Interviewer: The target is a coiled coil domain-containing protein from Alphaproteobacteria, with this sequence: MKGKGRTMAPNASYEKLKASLDEWEAELDKLQAKARKFQAGQQEDFKRQVDEVRRQRDKAHDLIKGLESSSESAFNEMRKGAEKALDDMNEALKKARSHYQ

The binder starts as this nanobody: EVQLVESGGGLVQAGGSLRLSCAASGSTKYLILMGWYRQAPGKQRVVVASITLSGKTDYSNSVKGRFTISRDNAKNTVYLQMNSLKPEDTAVYYCWLENPAGVDYWGQGTQVTVSS

A model of the two together, with the target as the first chain:
Amino acid sequence: MKGKGRTMAPNASYEKLKASLDEWEAELDKLQAKARKFQAGQQEDFKRQVDEVRRQRDKAHDLIKGLESSSESAFNEMRKGAEKALDDMNEALKKARSHYQ
Amino acid sequence: EVQLVESGGGLVQAGGSLRLSCAASGSTKYLILMGWYRQAPGKQRVVVASITLSGKTDYSNSVKGRFTISRDNAKNTVYLQMNSLKPEDTAVYYCWLENPAGVDYWGQGTQVTVSS
């Protein structure tokens, strides 16, 4: 039996990063729903912070998706980048929540 | 629900070392901000150290240079290496995390006692 190459299979880190992003997207969805309830001109700092969370989510999504197709040589560097992007998204989430509360 | 289980506390002579561990069980996701607080008898619980998912650390001034926080992301486990321990470090040490919704979770605490 020839062994099949397991060249780009996800590992536990990739699966946890993806699951973490899904949880954070749920928190972003809650913030977006709250932002839609304010009239124009109200809570503009909060709305800007929600937009910032959205930008960081998009960055984290792209980096995490890139791990799925990454080479073995690039995987660790890309994983560290994805971890940093999730940290940045979390900072933006905390900042947005501080404006709301 | 995430449960935090600390280990590694105990009695040690001044100048000695201890390594605390805290495993977060019940989570299938990464925990972003983790750390340690401590509470000495009759005092408020105060931060000792924190670490983010990407490894960015922060330390209270009283422990800088003596304590090192680290984490194993695959295990959702955070560690505190405590060197050059002083009697003033005597406290209950609590593992802590903050989830993406901003909710704090605490372990039950582990006693560290540093004798002269």

Where does it sit?

Designer: Across two helical stretches of the target, roughly Ser13 to Glu27 and Glu83 to Arg97, where charged side chains surround the hydrophobic Leu17, Trp24 and Leu86. Every structure and binding effect here is computed, not measured. Numbering is sequential along each chain and follows no antibody scheme.

In the binder's CDR1 loop, Tyr30 rests against target Ser13, Lys16 and Leu17, and Ile32 against target Trp24 and Asn90. In CDR2, Thr52, Leu53 and Ser54 all hydrogen-bond to target Asp87. In CDR3, Glu98 forms a salt bridge with target Lys94, and Pro100 lies against target Glu23 and Trp24.

Interviewer: Each mutant is compared with the best binder so far, the parent sequence. What do Lys29→Val and Ser54→Gly do?

Designer: Computed binding goes down. Val29 keeps lysine's contact with target Ala19 but trades target Glu23 for Ser20. Gly54 retains the backbone hydrogen bond to target Asp87, losing serine's side-chain bond to it and its packing against target Glu83 and Lys84. Either substitution could be responsible.

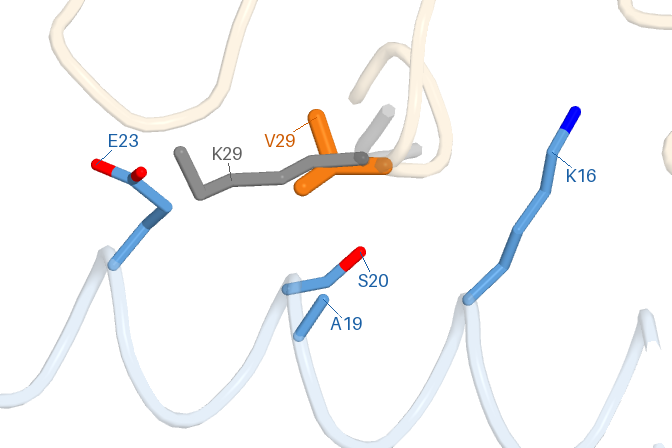
Lys29→Val, with the old side chain gray, the new one orange, and target Lys16, Ala19, Ser20 and Glu23 blue. The close-ups each come from a single predicted structure, whose polar contacts are dashed; the discussion ignores those that don't recur across predictions.

Interviewer: What about Thr28→Ser, Leu31→Pro and Asn99→Thr?

Designer: Predicted binding is stronger, and this becomes the parent sequence. The contacts hardly explain why. Position 28 grazes target Lys16 and Ala19, now also Glu15, while Thr99 newly brushes target Glu23. Neither residue at 31 makes a lasting contact. Proline may stiffen CDR1, but its effect isn't isolated.

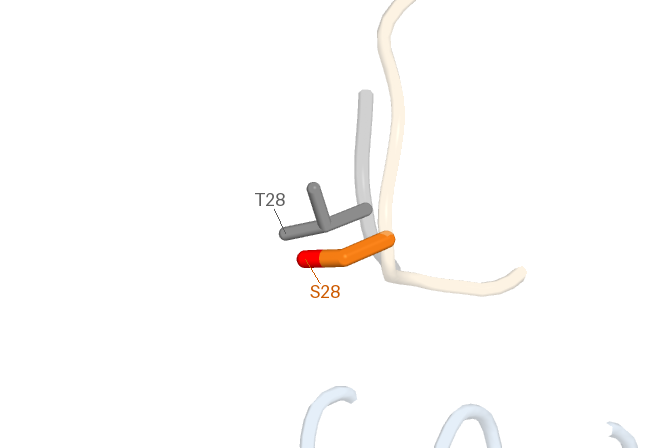
Thr28→Ser, with no target residue near enough to draw.

Interviewer: And Tyr30→Phe, Leu33→Tyr and Leu53→Lys?

Designer: Computed binding drops sharply, and the binder has no reliable placement. In the parent, Leu53 nestles against target Glu83 and Leu86, Tyr30 against target Lys16 and Leu17, and Leu33 only skims target Lys94. A charge may be unwelcome beside target Leu86, though the other substitutions could contribute.

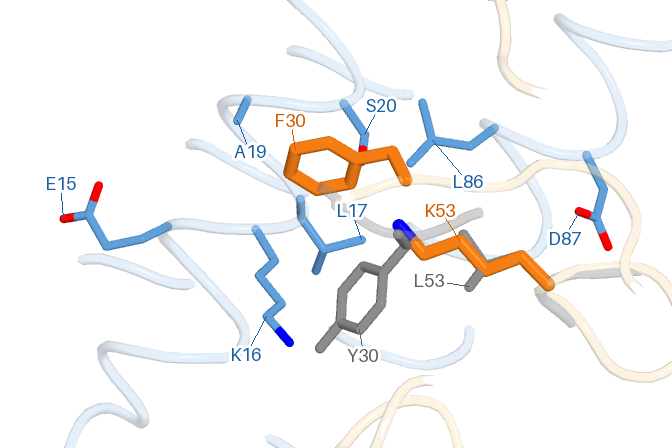
Tyr30→Phe and Leu53→Lys overlaid on the parent pose, near target Lys16, Leu17, Leu86 and Asp87.

Interviewer: How do Tyr30→Ser, Ile32→Leu and Thr52→His fare?

Designer: Predicted binding is far weaker, with no trustworthy pose. Serine probably cannot cover target Leu17 as a ring does, leucine changes the shape facing target Trp24, and histidine removes the hydroxyl that bonds to target Asp87.

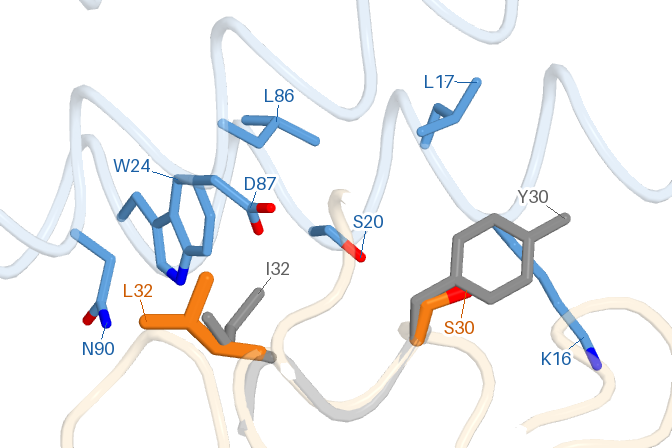
Tyr30→Ser and Ile32→Leu overlaid on the parent pose, near target Leu17, Trp24 and Asn90.

Interviewer: What happens with Leu53→Asn and Thr99→His?

Designer: Computed binding goes far down, and the pose is uncertain. Thr99 has only a glancing contact in the parent, so I suspect the loss of leucine's hydrophobic surface against target Leu86, without ruling out the bulkier histidine.

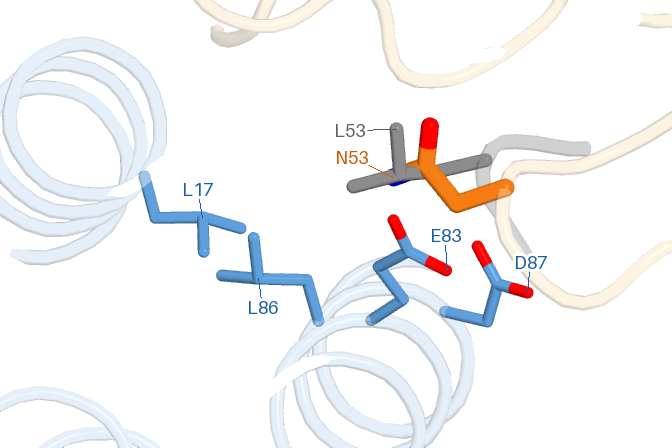
Leu53→Asn with target Leu17, Glu83, Leu86 and Asp87.

Interviewer: And Lys29→Tyr, Leu53→Gln and Pro100→Ile?

Designer: They give much weaker predicted binding and no dependable pose. Three packing residues change together: Lys29 against target Ala19, Ser20 and Glu23, Leu53 against target Leu86, and Pro100 against target Trp24. Losing proline's ring may also loosen CDR3.

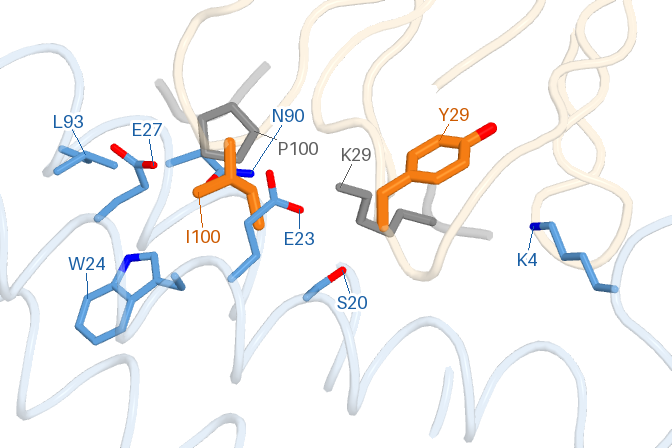
Pro100→Ile and Lys29→Tyr with target Ser20, Glu23, Trp24 and Leu93.

Interviewer: Suppose the mutant has Ser28→Lys, Thr52→His and Leu53→Glu.

Designer: Computed binding falls steeply, leaving its contacts unresolved. Ser28 is peripheral. In the parent's arrangement, however, Glu53 would sit near the acidic target Glu83 and Asp87, so repulsion could compound the loss of Thr52's hydrogen bond.

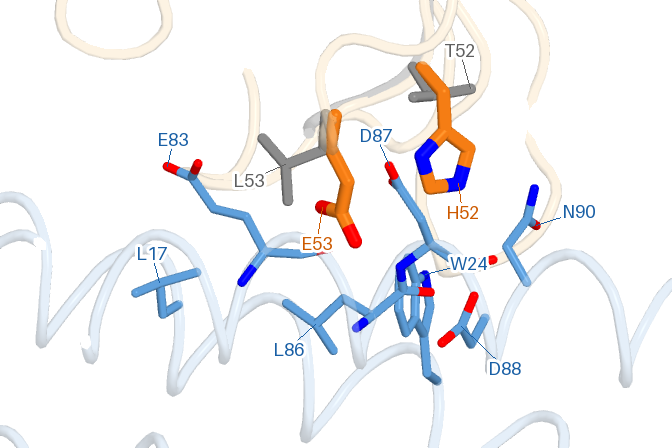
Leu53→Glu and Thr52→His overlaid on the parent pose, near target Glu83, Leu86 and Asp87.

Interviewer: What about Ser28→Gln with Leu33→His?

Designer: Predicted binding is about the same, and the parent sequence stays. Gln28 still grazes target Lys16 and Ala19, and His33 brushes target Asn90 as well as Lys94. Binder Lys29 loses its packing against target Ser20. These edge positions seem to tolerate this polar pair.

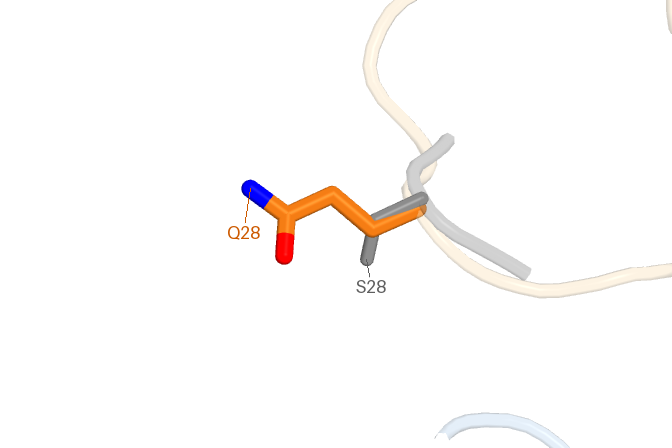
Ser28→Gln, with no target residue within drawing range.

Interviewer: And Tyr30→Gly with Thr52→Tyr?

Designer: Computed binding is down by a large margin. Gly30 keeps the backbone hydrogen bond to target Ser20 but has no side chain to lay against target Lys16 and Leu17. Tyr52 presses against target Asp87 without threonine's hydrogen bond, and binder Lys29 slips off target Ser20. The surviving backbone bond apparently cannot make up for these losses.

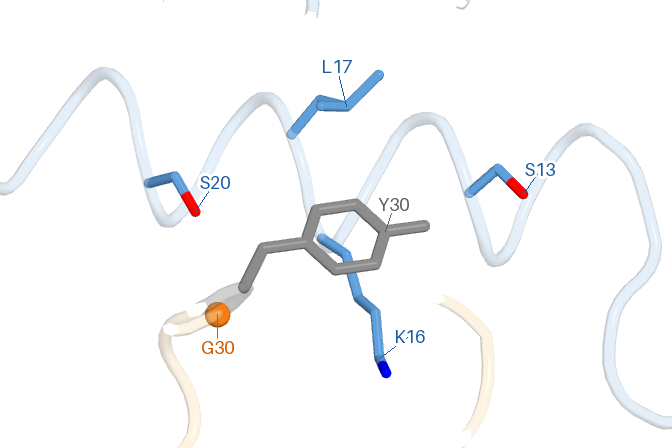
Tyr30→Gly with target Ser13, Lys16, Leu17 and Ser20.

Interviewer: How do Ser27→Tyr and Ile32→Val fare?

Designer: Computed binding goes up, and both join the parent sequence. Where Ser27 only skims target Lys16, Tyr27 lies against target Glu23 and hydrogen-bonds to it, as suits a long aromatic side chain tipped with a hydroxyl. The smaller Val32 preserves the packing against target Trp24 and Asn90, and binder framework Asn76 gains a hydrogen bond to target Lys16. The new contacts plausibly help, but neither substitution appears alone.

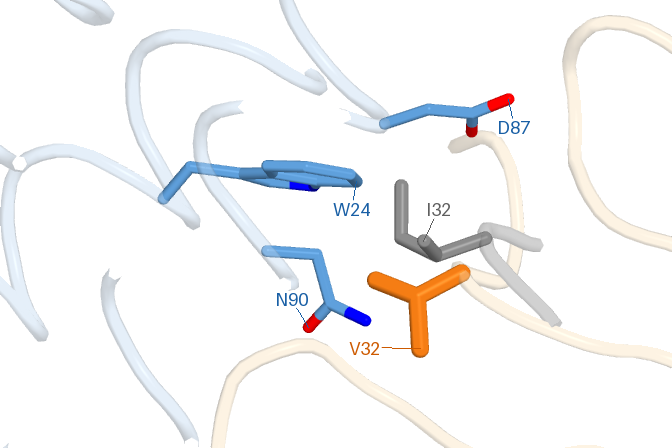
Ile32→Val with target Trp24, Asp87 and Asn90.

Interviewer: What do Lys29→Val and Ser54→Gly do on this parent?

Designer: Predicted binding is essentially unchanged, and they aren't kept. As before, position 29 loses target Glu23, and position 54 retains only its backbone bond to target Asp87. Since the pair is costly on the starting sequence, perhaps binder Tyr27 now compensates by holding target Glu23.

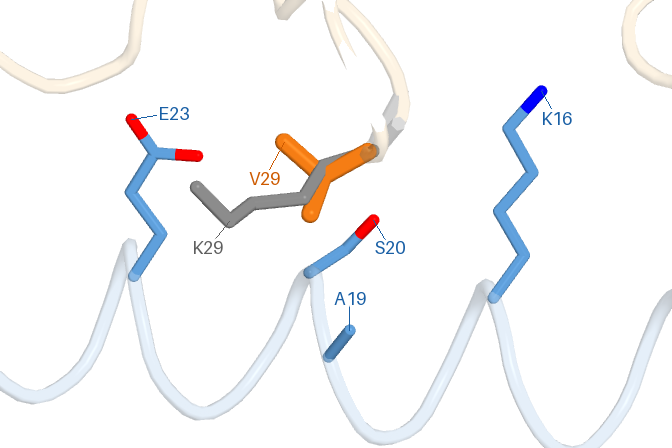
Lys29→Val with target Lys16, Ala19, Ser20 and Glu23.

Interviewer: And Lys29→Val and Ser54→Gly together with Val103→Thr?

Designer: Again computed binding holds level, so the parent stands. Positions 29 and 54 change contacts in the same way, and neither valine nor threonine at CDR3 position 103 consistently reaches the target.

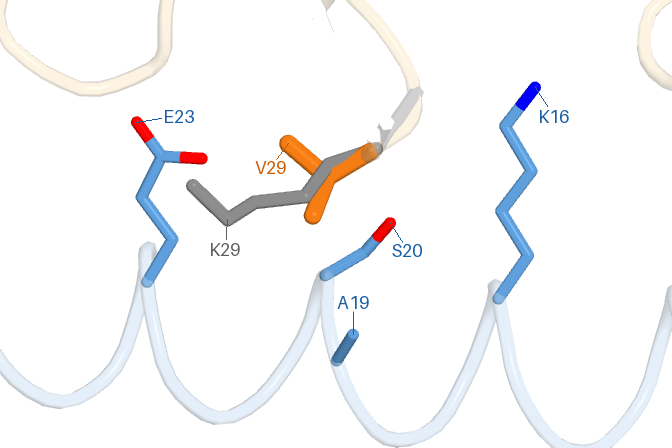
Lys29→Val in this mutant, beside target Lys16, Ala19, Ser20 and Glu23.

Interviewer: What about Pro100→Trp, Ala101→Glu and Gly102→Gln in CDR3?

Designer: Predicted binding is much weaker. Trp100 extends the packing to target Glu27 and Leu93 but loses proline's backbone hydrogen bond to target Arg97. Glu101 replaces a lightly touching alanine and brings a like charge near target Glu23, while position 102 stays marginal. Binder Tyr27 also lets go of target Glu23, and binder Asn76 of target Lys16. Repulsion and lost bonds seem to outweigh the added packing.

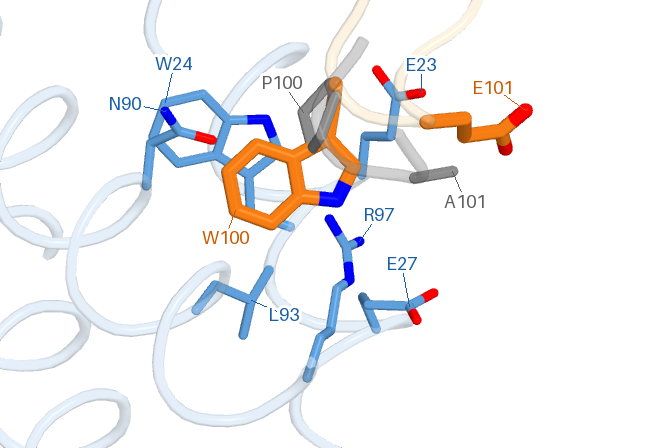
Pro100→Trp and Ala101→Glu with target Glu23, Trp24, Glu27, Leu93 and Arg97.

Interviewer: Take Ser28→Asp, Tyr30→Glu and Leu53→His.

Designer: Computed binding plunges, and no convincing pose emerges. Ser28 merely brushes target Lys16, but Tyr30 and Leu53 cover target Leu17 and Leu86. More polar replacements probably suit those leucines poorly.

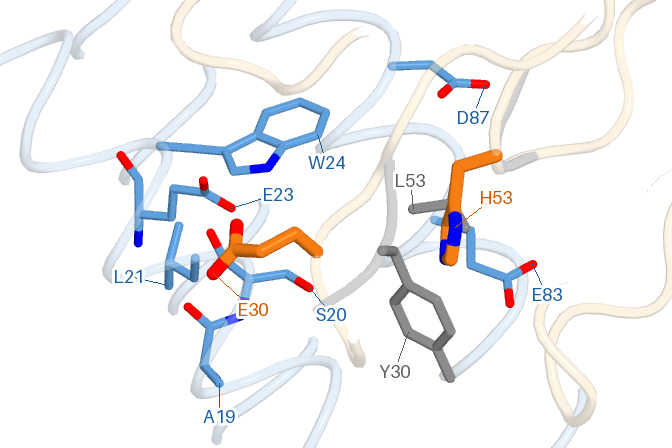
Tyr30→Glu and Leu53→His overlaid on the parent pose, near target Ser20, Glu23, Glu83 and Asp87.

Interviewer: What follows from Tyr27→Ser, Leu33→Pro and Glu98→Ala?

Designer: Far weaker predicted binding. Ser27 gives up target Glu23, Ala98 cannot form the salt bridge to target Lys94, and binder Asn76 loses its bond to target Lys16. Position 33 shifts its faint contact from target Lys94 to Asn90, and proline might strain the backbone there.

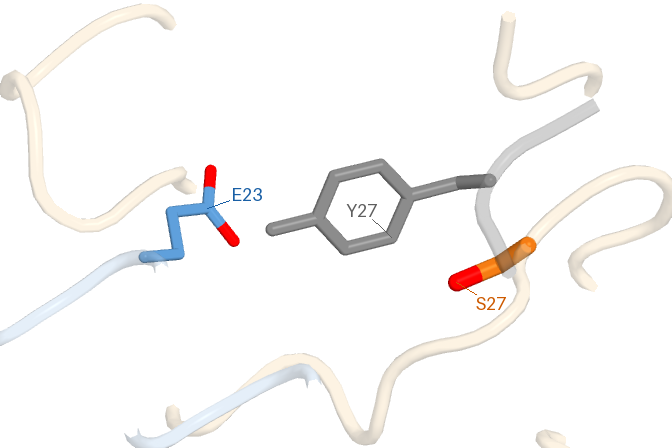
Tyr27→Ser with target Glu23.

Interviewer: And Tyr30→Phe with Glu98→Gly?

Designer: Computed binding goes down. Phe30 preserves the packing against target Lys16 and Leu17 and the backbone bond to target Ser20, whereas Gly98 loses the salt bridge. Elsewhere, binder Ser54 gains packing against target Asp87, and binder Tyr27 loses packing against target Glu23. The missing charge pair is the likelier cause, though that is an inference.

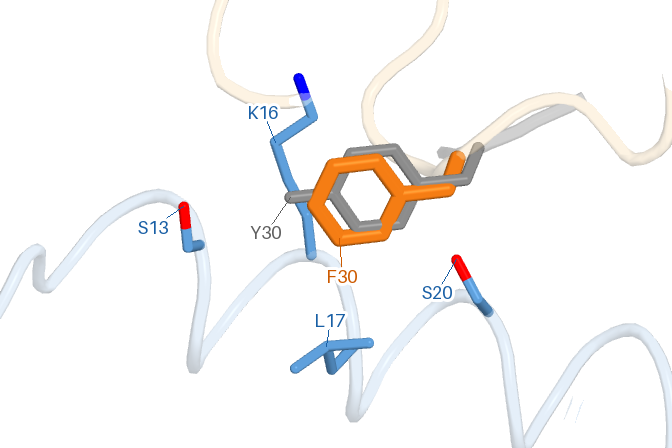
Tyr30→Phe with target Ser13, Lys16, Leu17 and Ser20.

Interviewer: How about Tyr27→Lys, Tyr30→Glu and Gly102→Asp?

Designer: Predicted binding weakens greatly, with the binder's position in doubt. Lys27 might seem to complement target Glu23, and Asp102 target Arg97, which the parent's glycine grazes. Any such attraction apparently fails to replace two aromatic rings lying along the helix.

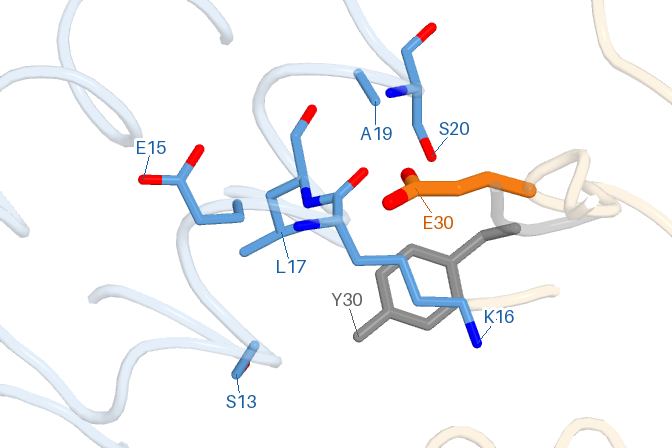
Tyr30→Glu overlaid on the parent pose, near target Lys16, Leu17 and Ser20.

Interviewer: And Val32→Asn, Leu53→His and Ser54→Glu?

Designer: Computed binding falls a long way, without a credible pose. Polar groups replace the hydrophobic ones facing target Trp24 and Leu86. Glu54 also puts an acid where serine donates a hydrogen bond to target Asp87, which could turn attraction into repulsion.

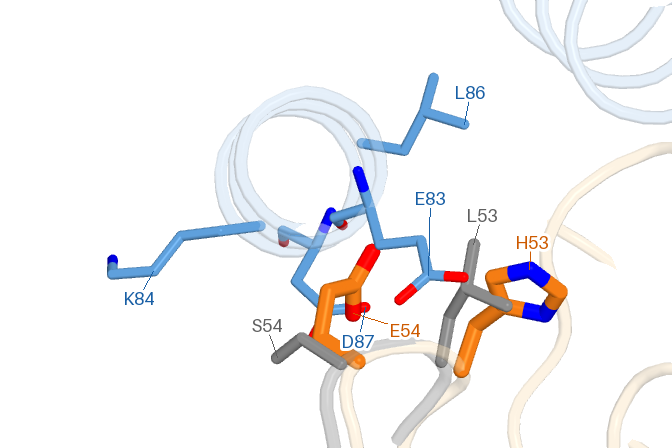
Ser54→Glu and Leu53→His overlaid on the parent pose, near target Glu83, Lys84, Leu86 and Asp87.

Interviewer: What do Lys29→Arg, Tyr30→Gln and Leu53→Gln do?

Designer: They make predicted binding far weaker, and the placement is unreliable. Arginine conserves lysine's charge near target Glu23, so suspicion falls on the flexible, polar glutamines replacing the side chains that cover target Leu17 and Leu86.

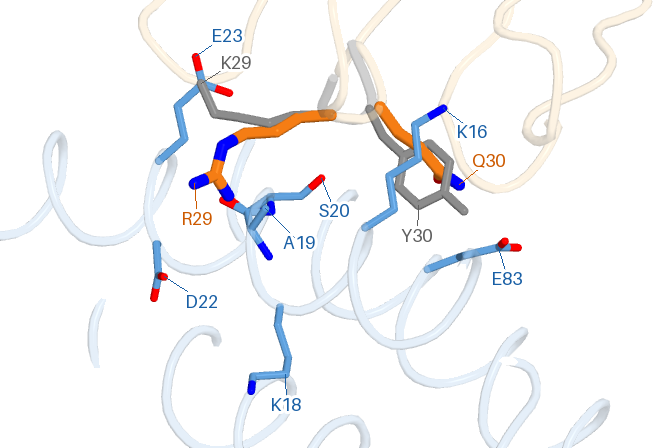
Lys29→Arg and Tyr30→Gln overlaid on the parent pose, near target Lys16, Ala19, Ser20 and Glu23.

Interviewer: Which design comes out best overall?

Designer: The one carrying Ser27→Tyr, Thr28→Ser, Leu31→Pro, Ile32→Val and Asn99→Thr. Its predicted binding is far stronger than the starting nanobody's, with moderate confidence in the modelled interface. Its sequence is: EVQLVESGGGLVQAGGSLRLSCAASGYSKYPVLMGWYRQAPGKQRVVVASITLSGKTDYSNSVKGRFTISRDNAKNTVYLQMNSLKPEDTAVYYCWLETPAGVDYWGQGTQVTVSS

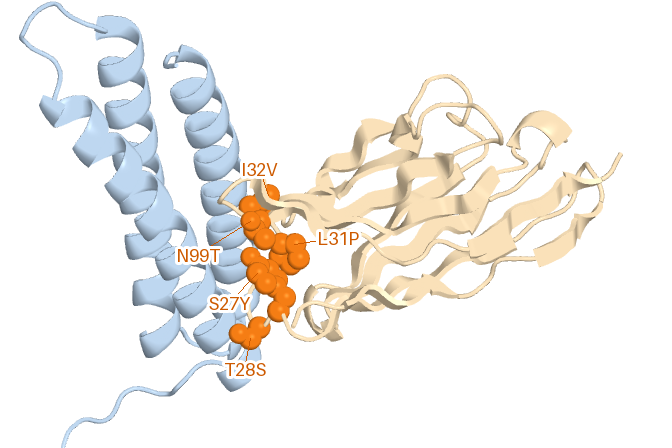
The whole final complex, with the target pale blue, the binder pale orange and side chains that differ from the start as orange spheres.

Interviewer: What does this target want from a binder?

Designer: The predictions favor hydrophobic packing surrounded by matched polar contacts. The binder's packing comes from an aromatic ring at 30 against target Lys16 and Leu17, leucine at 53 against target Leu86, and valine or isoleucine at 32 plus proline at 100 against target Trp24. Around these, they favor small hydroxyl side chains at 52 and, less strictly, 54 for target Asp87, an acid at 98 for target Lys94, and tyrosine at 27 for target Glu23. Binder positions 28, 29, 33 and 103 show some latitude.

They argue against polar or charged residues at 53, losing the ring at 30, bulk at 52, removing the acid at 98, and placing acids near target Glu23 or Asp87. Because the substitutions come in groups, these preferences rest on recurring patterns and modelled contacts, and each position's own share remains uncertain.